# Antibody substitutions against a HEPN domain-containing protein

The target was a HEPN domain-containing protein from Pseudonocardiaceae.

Target sequence: MSHPLGPLAHNMTAYAIYATAQAEMRRAYALIDAGNYLGAAEEIDSAARAAEVLVIASEGVDEGRAEHWRRVVHARRRFAERARGRGRGTRVPGGGVCGSPPTARGRGR

Starting antibody Fv, numbered sequentially along each chain: VH: QITLKESGPTLVKPTQTLTLTCTFSGFSLSSDGVAISWIRQPPGKALEWLALIFSSDSKYNNPSLKSRLTVTKDTSKNQVVLTMTNMDPVDTATYYCARLAFFFSFGYWGQGTLVTVSS VL: DIQMTQSPSSLSTSVGDRVTITCRASQGISSNLAWYQQKPGKAPKLLIYEASRLQSGVASRFSGSGSGTDFTFTISSLQPEDVATYFCQQTNNLPFTFGQGTKLEIK

Structure prediction before any mutation:
């Protein structure tokens, strides 16, 4: 069974980058629930940049992991774009768009 | 063929700001998955990692020098620029740029440029 | 920061001899270690990554082993063109850090 980082699971730089991005995504979900969609987009953009780092670190060693992180980059970029679109169209503090679930990035679709 | 080349002044006075440019070919910063690092080697001493910048604009600096270092990129010119403030004679070194490879190793290096810091 | 300590600092030996150089990390780094060769006036050349994996195009007389804190680099049969300084890099933690090098000469 593959660790999300694969062979990089034993590399502390890769782990720290991964863990920070996971925390950013958790914050993004909380910001969406609070109706702060532009703030959420910033966190998601940062997590997408972290995924790009993991692409580079995986290439040439585990192409399956590199491809996984490329898919994560695309998913996070699309999510950030959706969040920005909601933020420009929705400015209700604390209320936000009700019921927005965690994005597909977090669900492995 | 992948190449990298460092350019900039070879003599700097104490307290001045150093600016070095890494120009590379055979790959593009507009491509995903590119990272460039600055690494220096004082004469007769170990290499010291300075900074790393990704095509995505993610940046990492050596904490021992972080307030003195700025790394930027110019995608249209295929260039990465290191700026280092308040130079001191102990900063005399050969400065390299290098492309990050897998497992955070450095597979492609420029030839290096010696920077001497002297009054 | 992870300190990398190499031994010996210099070594003089004969063509055909087996060369062994060691690198010790101040804390565990799993197998996150690279070895480089640097000839005078030249940039480093990557020989080995992930402690034991030979870079493409590198002669098979070069090898590496170890994990955790203790690592070994070996040249099975020294050739004249192997005169250089050799050093390790830990790739586990930022900032990345390097050993001080081992200068290899032929008697």
């Amino acid at each position: 069974m593959s660790h999300p980082l694969g062979p990089l699971a034993h590399n502390m730089t890769a782990y720290a980058i991964y863990a920070t991005a996971q925390a950013e995504m958790r914050r993004a979900y909380a910001l969406i629930d609070a109706g702060n969609y532009l703030g959420a987009a910033e966190e998601i953009d940062s997590a997408a940049r972290a995924a790009e780092v993991l692409v580079i670190a995986s290439e040439g060693v585990d192409e399956g992991r590199a491809e996984h992180w490329r898919r994560v980059v695309h998913a996070r970029r699309r999510f950030a774009e959706r969040a920005r679109g909601r933020g420009r169209g929705t400015r209700v503090p604390g209320g936000g768009v009700c019921g927005s679930p965690p994005t597909a990035r977090g669900r492995g679709r | 063929q992948i190449t990298l080349k460092e350019s900039g002044p070879t003599l700097v006075k104490p307290t001045q700001t150093l600016t070095l440019t890494c120009t590379f070919s055979g790959f593009s910063l507009s491509s995903d998955g590119v990272a460039i690092s600055w690494i220096r080697q004082p004469p007769g001493k170990a290499l010291e990692w300075l900074a790393l910048i990704f095509s995505s604009d993610s940046k990492y600096n050596n904490p021992s020098l972080k307030s003195r270092l700025t790394v930027t990129k110019d995608t249209s010119k295929n260039q990465v620029v290191l700026t280092m403030t308040n130079m001191d004679p102990v900063d005399t070194a050969t400065y390299y740029c290098a492309r990050l490879a897998f497992f955070f190793s450095f597979g492609y290096w420029g030839q290096g440029t010696l920077v001497t810091v002297s009054s | 920061d992870i300190q990398m300590t190499q031994s010996p600092s210099s070594l003089s030996t004969s063509v055909g001899d087996r060369v062994t150089i060691t690198c010790r990390a101040s804390q565990g780094i799993s197998s996150n270690l690279a070895w480089y060769q640097q000839k005078p006036g030249k940039a480093p050349k990557l020989l080995i990554y992930e402690a034991s994996r030979l870079q493409s195009g590198v002669a098979s007389r070069f090898s590496g082993s170890g994990s955790g804190t203790d690592f070994t680099f070996t040249i099975s049969s020294l050739q004249p063109e192997d005169v250089a300084t050799y050093f390790c890099q830990q790739t586990n933690n930022l900032p990345f850090t390097f050993g001080q090098g081992t200068k290899l000469e032929i008697k």

All structures and binding effects here are computed, and only experiments could confirm them.

## Trial 1: Heavy G33Y

Heavy G33Y was predicted to improve binding greatly. Glycine at this CDR-H1 position had only grazed target Ile56, whereas tyrosine packed against target Glu52, Val55, Ile56 and Arg70. The ring probably filled vacant space, covering two hydrophobic side chains and the aliphatic parts of two charged ones. This variant became the working design.

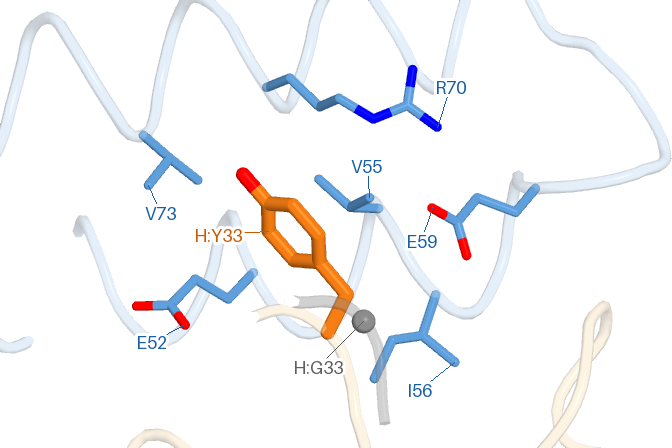
Heavy G33Y, with the old residue in gray, the new side chain in orange and target residues including Glu52, Val55, Ile56 and Arg70 in blue. Here and below, any dashes link polar atoms that lie close in one sampled model; the text follows the consensus of the predictions, so the two can differ.

## Trial 2: Heavy L100G/F103I/F104Y

With heavy L100G/F103I/F104Y in CDR-H3, predicted binding was sharply reduced. Heavy Leu100 had rested on target Ile56, heavy Phe103 on target Pro7, Leu8 and Val61, and heavy Phe104 on target Asn11, Thr13, Ala14 and Ala57. The variant could not be placed reliably on the target and was dropped. Disturbed hydrophobic packing was a plausible cause, but no single substitution could be blamed.

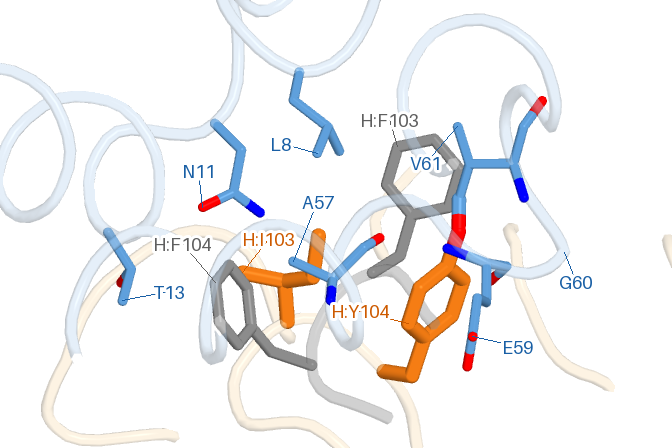
Heavy F103I/F104Y near target Leu8, Asn11, Thr13, Ala57 and Val61.

## Trial 3: Light N32T/R53L/T91Y

Light N32T/R53L/T91Y was expected to reduce affinity substantially and was not kept. In CDR-L1, Asn32 had hydrogen-bonded to target Asn11 and the His10 backbone; threonine retained only packing on Asn11. Light Leu53 lost a marginal contact with target Val61, and the backbone bond from light position 91 moved from target Asn11 to Thr13. Several CDR-H3 contacts also changed, suggesting a shift across the interface.

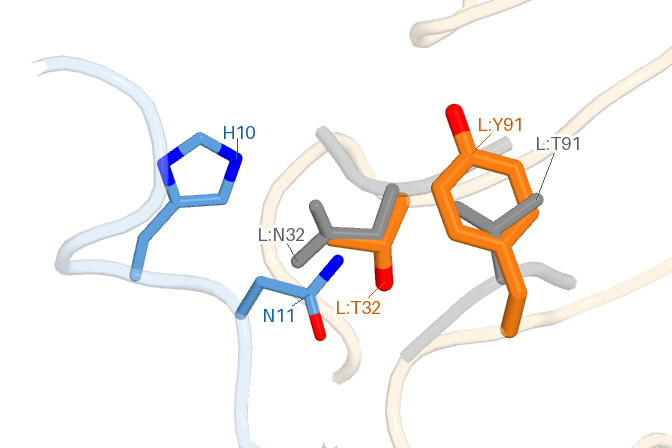
Light N32T/T91Y beside target His10 and Asn11.

## Trial 4: Light R53K

Predicted binding was essentially unchanged by light R53K. This CDR-L2 arginine had only brushed target Val61, and lysine made no lasting contact. Exchanging one positive side chain for another at the periphery apparently mattered little, and the working design kept arginine.

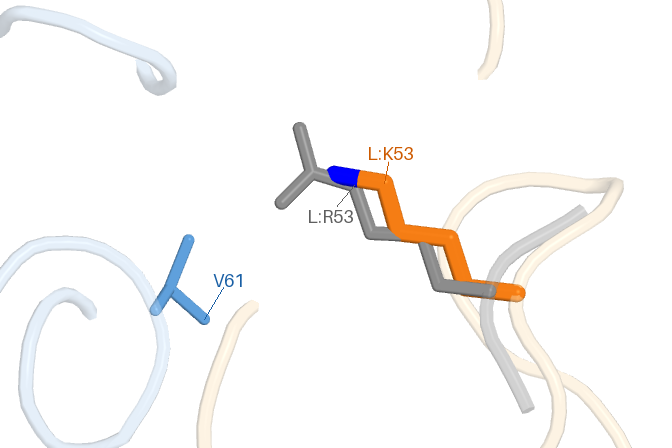
Light R53K near target Val61.

## Trial 5: Heavy F104R

Heavy F104R was predicted to impair binding severely. The phenyl ring had lain against target Asn11, Thr13, Ala14 and Ala57, and with arginine no dependable binding geometry emerged. These small, uncharged residues probably suited a flat hydrophobic ring and offered nothing to offset a buried charge. Phenylalanine stayed.

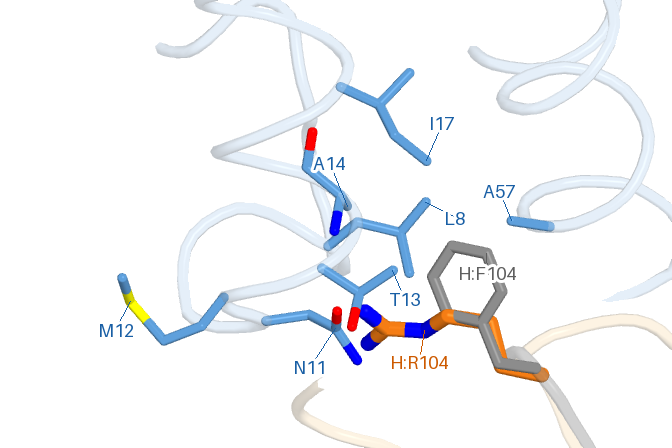
Heavy F104R laid onto the working design's pose, with target Asn11, Thr13, Ala14 and Ala57.

## Trial 6: Heavy A35G/F102H/F103Y

Heavy A35G/F102H/F103Y left predicted binding about the same. Position 35 in CDR-H1 remained at the fringe of target Ile56. Heavy His102 exchanged packing on target Glu59 for a hydrogen bond to its backbone, while still covering Gly60 and Val61. Heavy Tyr103 reproduced the phenylalanine's contacts. The largely preserved interactions fitted the neutral result, and the working design did not change.

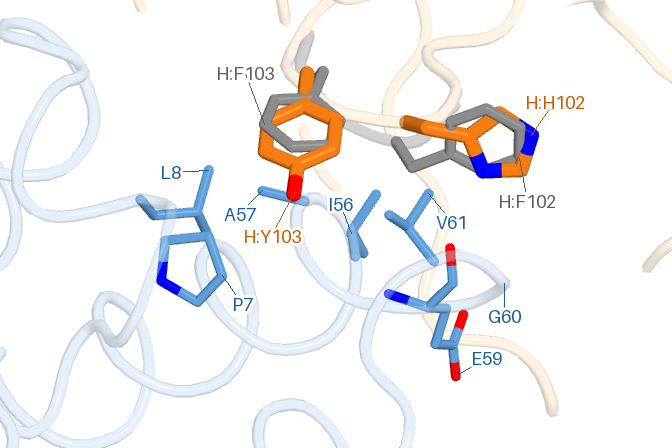
Heavy F102H/F103Y with target Pro7, Leu8, Glu59, Gly60 and Val61.

## Trial 7: Heavy S58T and light S30N/F96W

Heavy S58T together with light S30N/F96W was expected to enhance affinity. All three original residues had scarcely reached the target, and each replacement added packing and a hydrogen bond. Thr58 in CDR-H2 engaged target Arg49, Asn30 in CDR-L1 bonded to the target His10 backbone, and Trp96 in CDR-L3 engaged target Thr13.

Asparagine reaches farther than serine, and tryptophan has a hydrogen-bond donor that phenylalanine lacks. Either feature may have helped, but the contributions were not separated. All three substitutions entered the working design.

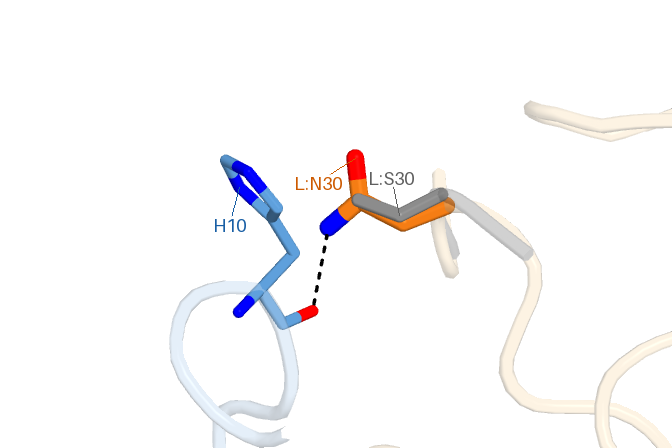
Light S30N beside target His10.

## Trial 8: Heavy F103G

Predicted binding was improved by heavy F103G, which was carried forward. Removing the ring sacrificed packing on target Pro7, Leu8 and Val61 but preserved the backbone hydrogen bond with target Ala57. Light Tyr49 gained packing and a hydrogen bond at target Gly60, and heavy Phe102 shifted from target Val61 to Gly60, although heavy Ser56 lost its bond to target Glu52. Glycine may have let neighboring residues settle against this target loop, but the contacts alone did not fully explain the gain.

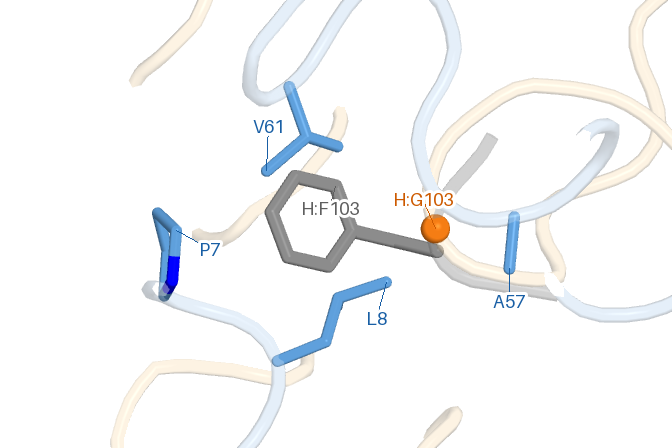
Heavy F103G with target Pro7, Leu8, Ala57 and Val61.

## Trial 9: Heavy T58S/Y60F/F104S

Heavy T58S/Y60F/F104S was expected to reduce affinity greatly. In the working design, Thr58 and Tyr60 of CDR-H2 made only glancing contacts, whereas heavy Phe104 was extensively packed and now also reached target Val53. The variant gave no trustworthy complex and was set aside. Loss of the ring was the likeliest cause, though this trial did not isolate it.

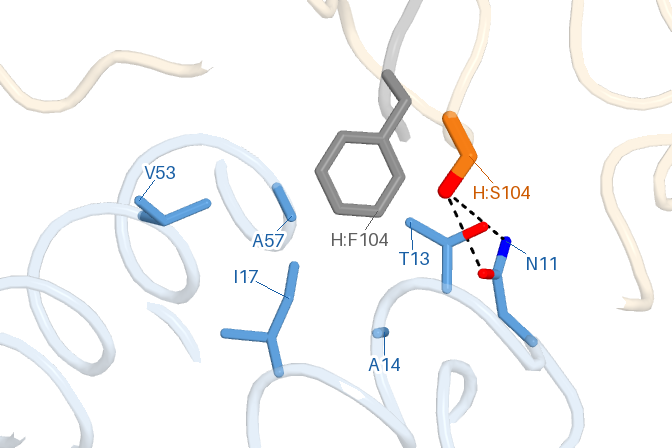
Heavy F104S among target Asn11, Thr13, Ala14, Ile17, Val53 and Ala57.

## Trial 10: Heavy F104S

On its own, heavy F104S was predicted to impair binding severely, and it was rejected. Again the antibody found no reliable placement, so this substitution was sufficient to account for the preceding result. A small, polar serine presumably could not bridge target Thr13 and Ala14 on one helix and Val53 and Ala57 on another.

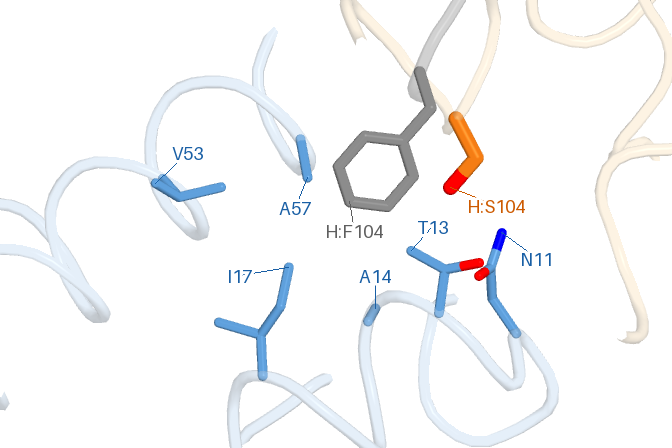
Heavy F104S with target Thr13, Ala14, Val53 and Ala57.

## Trial 11: Heavy F104H and light E50L/L94I

Combining heavy F104H with light E50L/L94I strongly reduced predicted binding, so the working design stood. Light Glu50 had lain against target Val61, and light Leu94 against target Thr13; the new arrangement was too uncertain to assign contacts. Histidine is aromatic but smaller and more polar than phenylalanine, so the loss fitted the sensitivity of heavy position 104. The light substitutions could also have contributed.

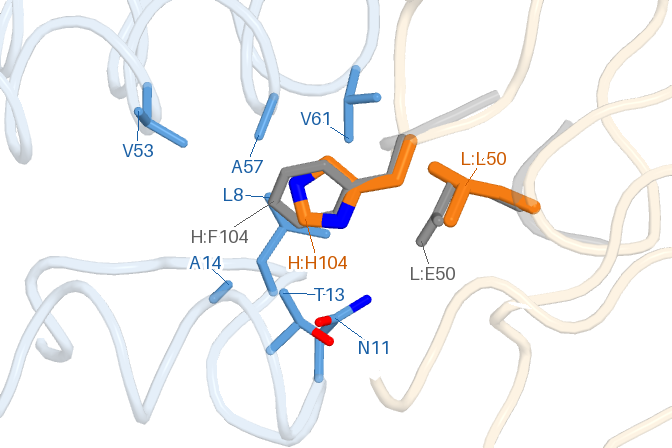
Heavy F104H and light E50L near target Asn11, Thr13, Ala14, Ala57 and Val61.

## Trial 12: Heavy A101W and light Y49W/L94F

Heavy A101W with light Y49W/L94F was predicted to impair binding and was not adopted. Heavy Ala101 had skimmed target Ile56 and Ala57, but tryptophan found no stable partner. At light framework position 49, tryptophan kept the packing but lost tyrosine's hydrogen bond to the target Gly60 backbone. Backbone bonds from light position 94 to target Thr13 and from heavy Gly103 to target Ala57 also disappeared. The combined bulk may have pushed these groups out of alignment.

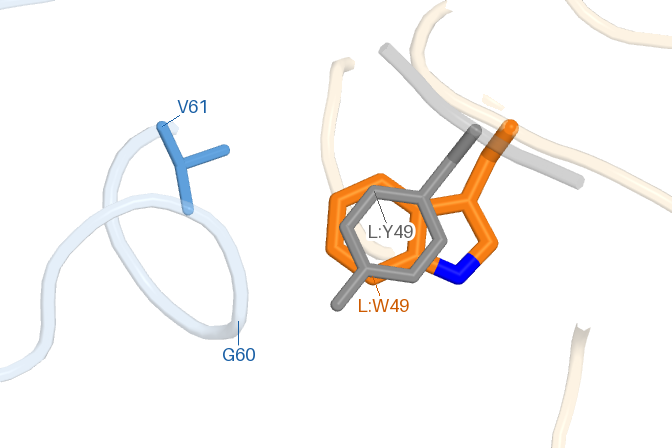
Light Y49W beside target Gly60 and Val61.

## Trial 13: Light T91H

After light T91H, predicted binding was about the same. This CDR-L3 position kept its backbone hydrogen bond to target Asn11, and histidine added another through its side chain. Elsewhere, heavy Gly103 gained a backbone bond with target Glu59 as heavy Phe102 lost its packing there, and heavy Asp32 lost a salt bridge with target Arg77. Gains and losses may have cancelled, and threonine was retained.

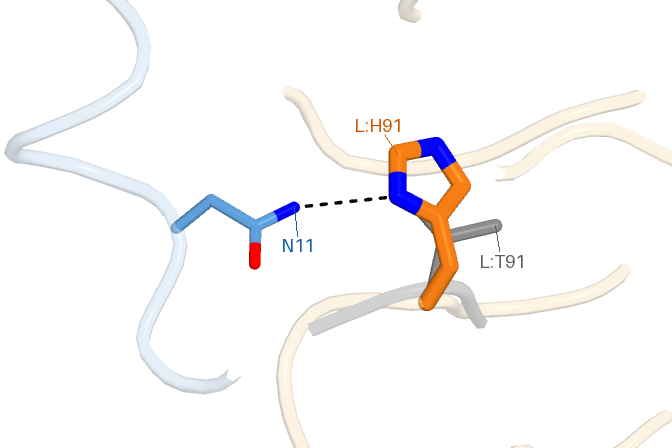
Light T91H beside target Asn11.

## Trial 14: Heavy A35L

Heavy A35L was expected to have little effect on affinity. Leucine packed against target Val53 and Ile56, where alanine had hardly reached. However, heavy Phe54 lost contact with target Ile56, heavy Tyr33 with target Arg70, and light Asn32 with the target His10 backbone. The larger side chain seemed mainly to redistribute interactions, and alanine remained in the working design.

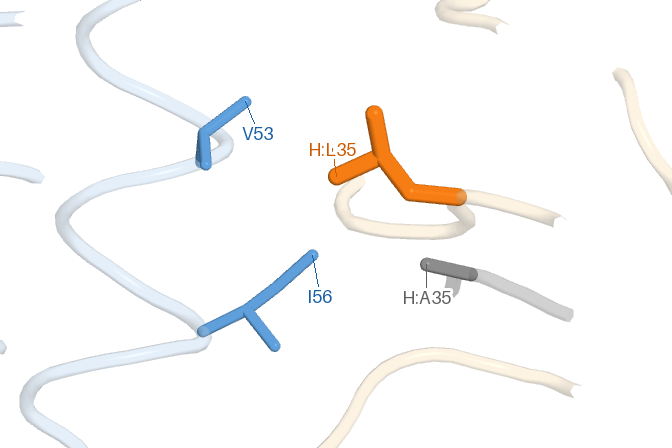
Heavy A35L with target Val53 and Ile56.

## Trial 15: Heavy F102V

Predicted binding was greatly reduced by heavy F102V, which was discarded. Phenylalanine had covered target Glu59 and Gly60, but valine reached only Gly60. Contacts of heavy Asp32 with target Arg77 and heavy Tyr33 with target Arg70 were lost too. Valine was probably too short to pack against target Glu59, and its side chain could not hydrogen-bond there as histidine had.

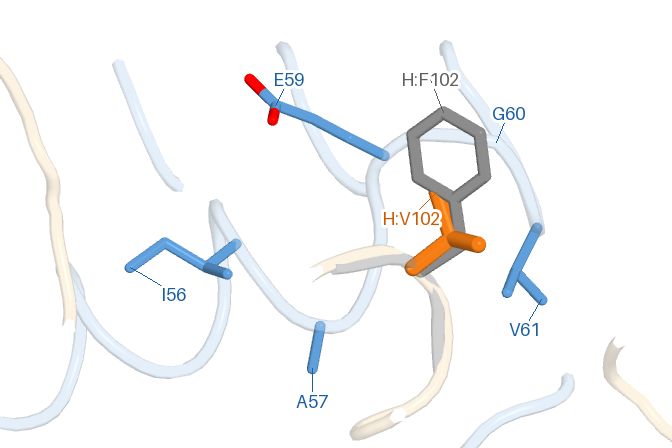
Heavy F102V near target Glu59, Gly60 and Val61.

## Trial 16: Light N32L

Light N32L was expected to reduce affinity sharply, and asparagine was kept. Leucine still lay against target Asn11 but lost the hydrogen bonds to that residue and the His10 backbone. Light Leu94 and Trp96 also lost their bonds to target Thr13. Because leucine is similar in size to asparagine, the result pointed to the amide group, whose bonds threonine had also failed to reproduce in trial 3.

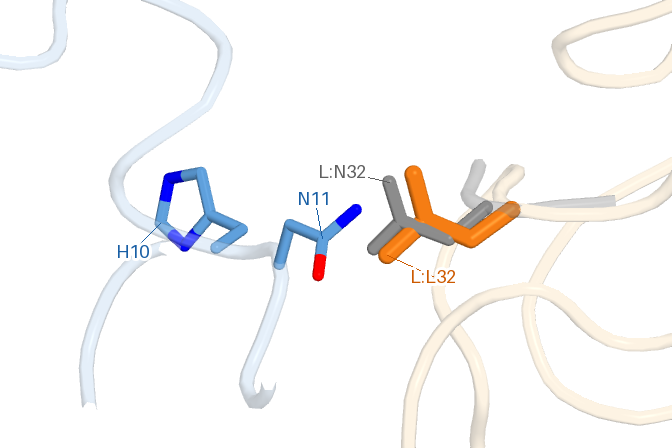
Light N32L beside target His10 and Asn11.

## Trial 17: Heavy F102T

Heavy F102T left predicted binding essentially unchanged. Threonine gave up the ring's packing on target Glu59 and Gly60 but hydrogen-bonded to the Glu59 backbone. Since threonine and valine have nearly the same shape, the hydroxyl probably compensated for the missing ring. The working design kept phenylalanine.

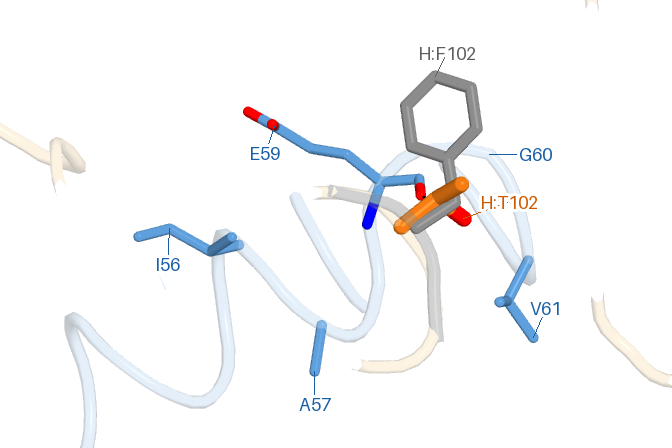
Heavy F102T near target Glu59, Gly60 and Val61.

## What the predictions favored

The best design came from trial 8 and carried heavy G33Y/S58T/F103G and light S30N/F96W. Its predicted binding was greatly improved over the start.

Its sequence: VH: QITLKESGPTLVKPTQTLTLTCTFSGFSLSSDYVAISWIRQPPGKALEWLALIFSSDTKYNNPSLKSRLTVTKDTSKNQVVLTMTNMDPVDTATYYCARLAFGFSFGYWGQGTLVTVSS VL: DIQMTQSPSSLSTSVGDRVTITCRASQGINSNLAWYQQKPGKAPKLLIYEASRLQSGVASRFSGSGSGTDFTFTISSLQPEDVATYFCQQTNNLPWTFGQGTKLEIK

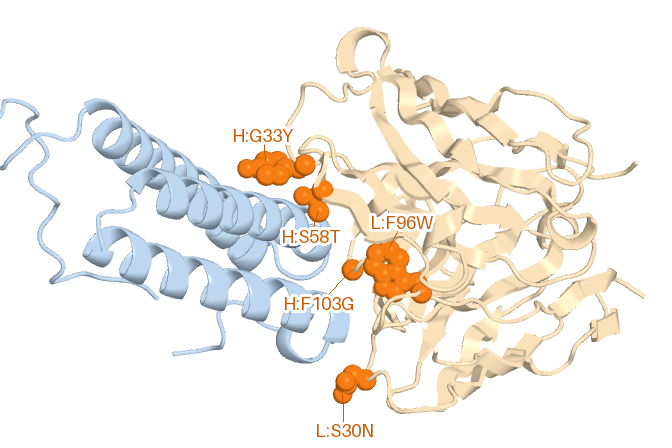
The whole final complex, with the target in pale blue, the antibody in pale orange and side chains that differ from the start as orange spheres.

On the heavy chain, the predictions favored aromatic packing against the target helices: tyrosine at 33 over target Val55 and Ile56, and phenylalanine at 104 across target Thr13, Ala14, Val53 and Ala57. Heavy position 102 appeared to need a side chain that engaged target Glu59, through either ring packing or a hydrogen bond. Position 103 did best as glycine, bonding through its backbone to target Ala57.

On the light chain, they favored hydrogen bonds to the target stretch from His10 to Thr13, most clearly from the amide of light Asn32, alongside the CDR-L3 backbone. Light Asn30 and Trp96 were supported only as a group with heavy Thr58.

The predictions argued against small, polar or charged replacements at heavy 104, a short nonpolar side chain at heavy 102, and loss of the amide at light 32. Adding bulk at heavy 101, light 49 and light 94 together was also disfavored, and extra contacts at heavy 35 or light 91 brought no expected gain when others were lost in exchange.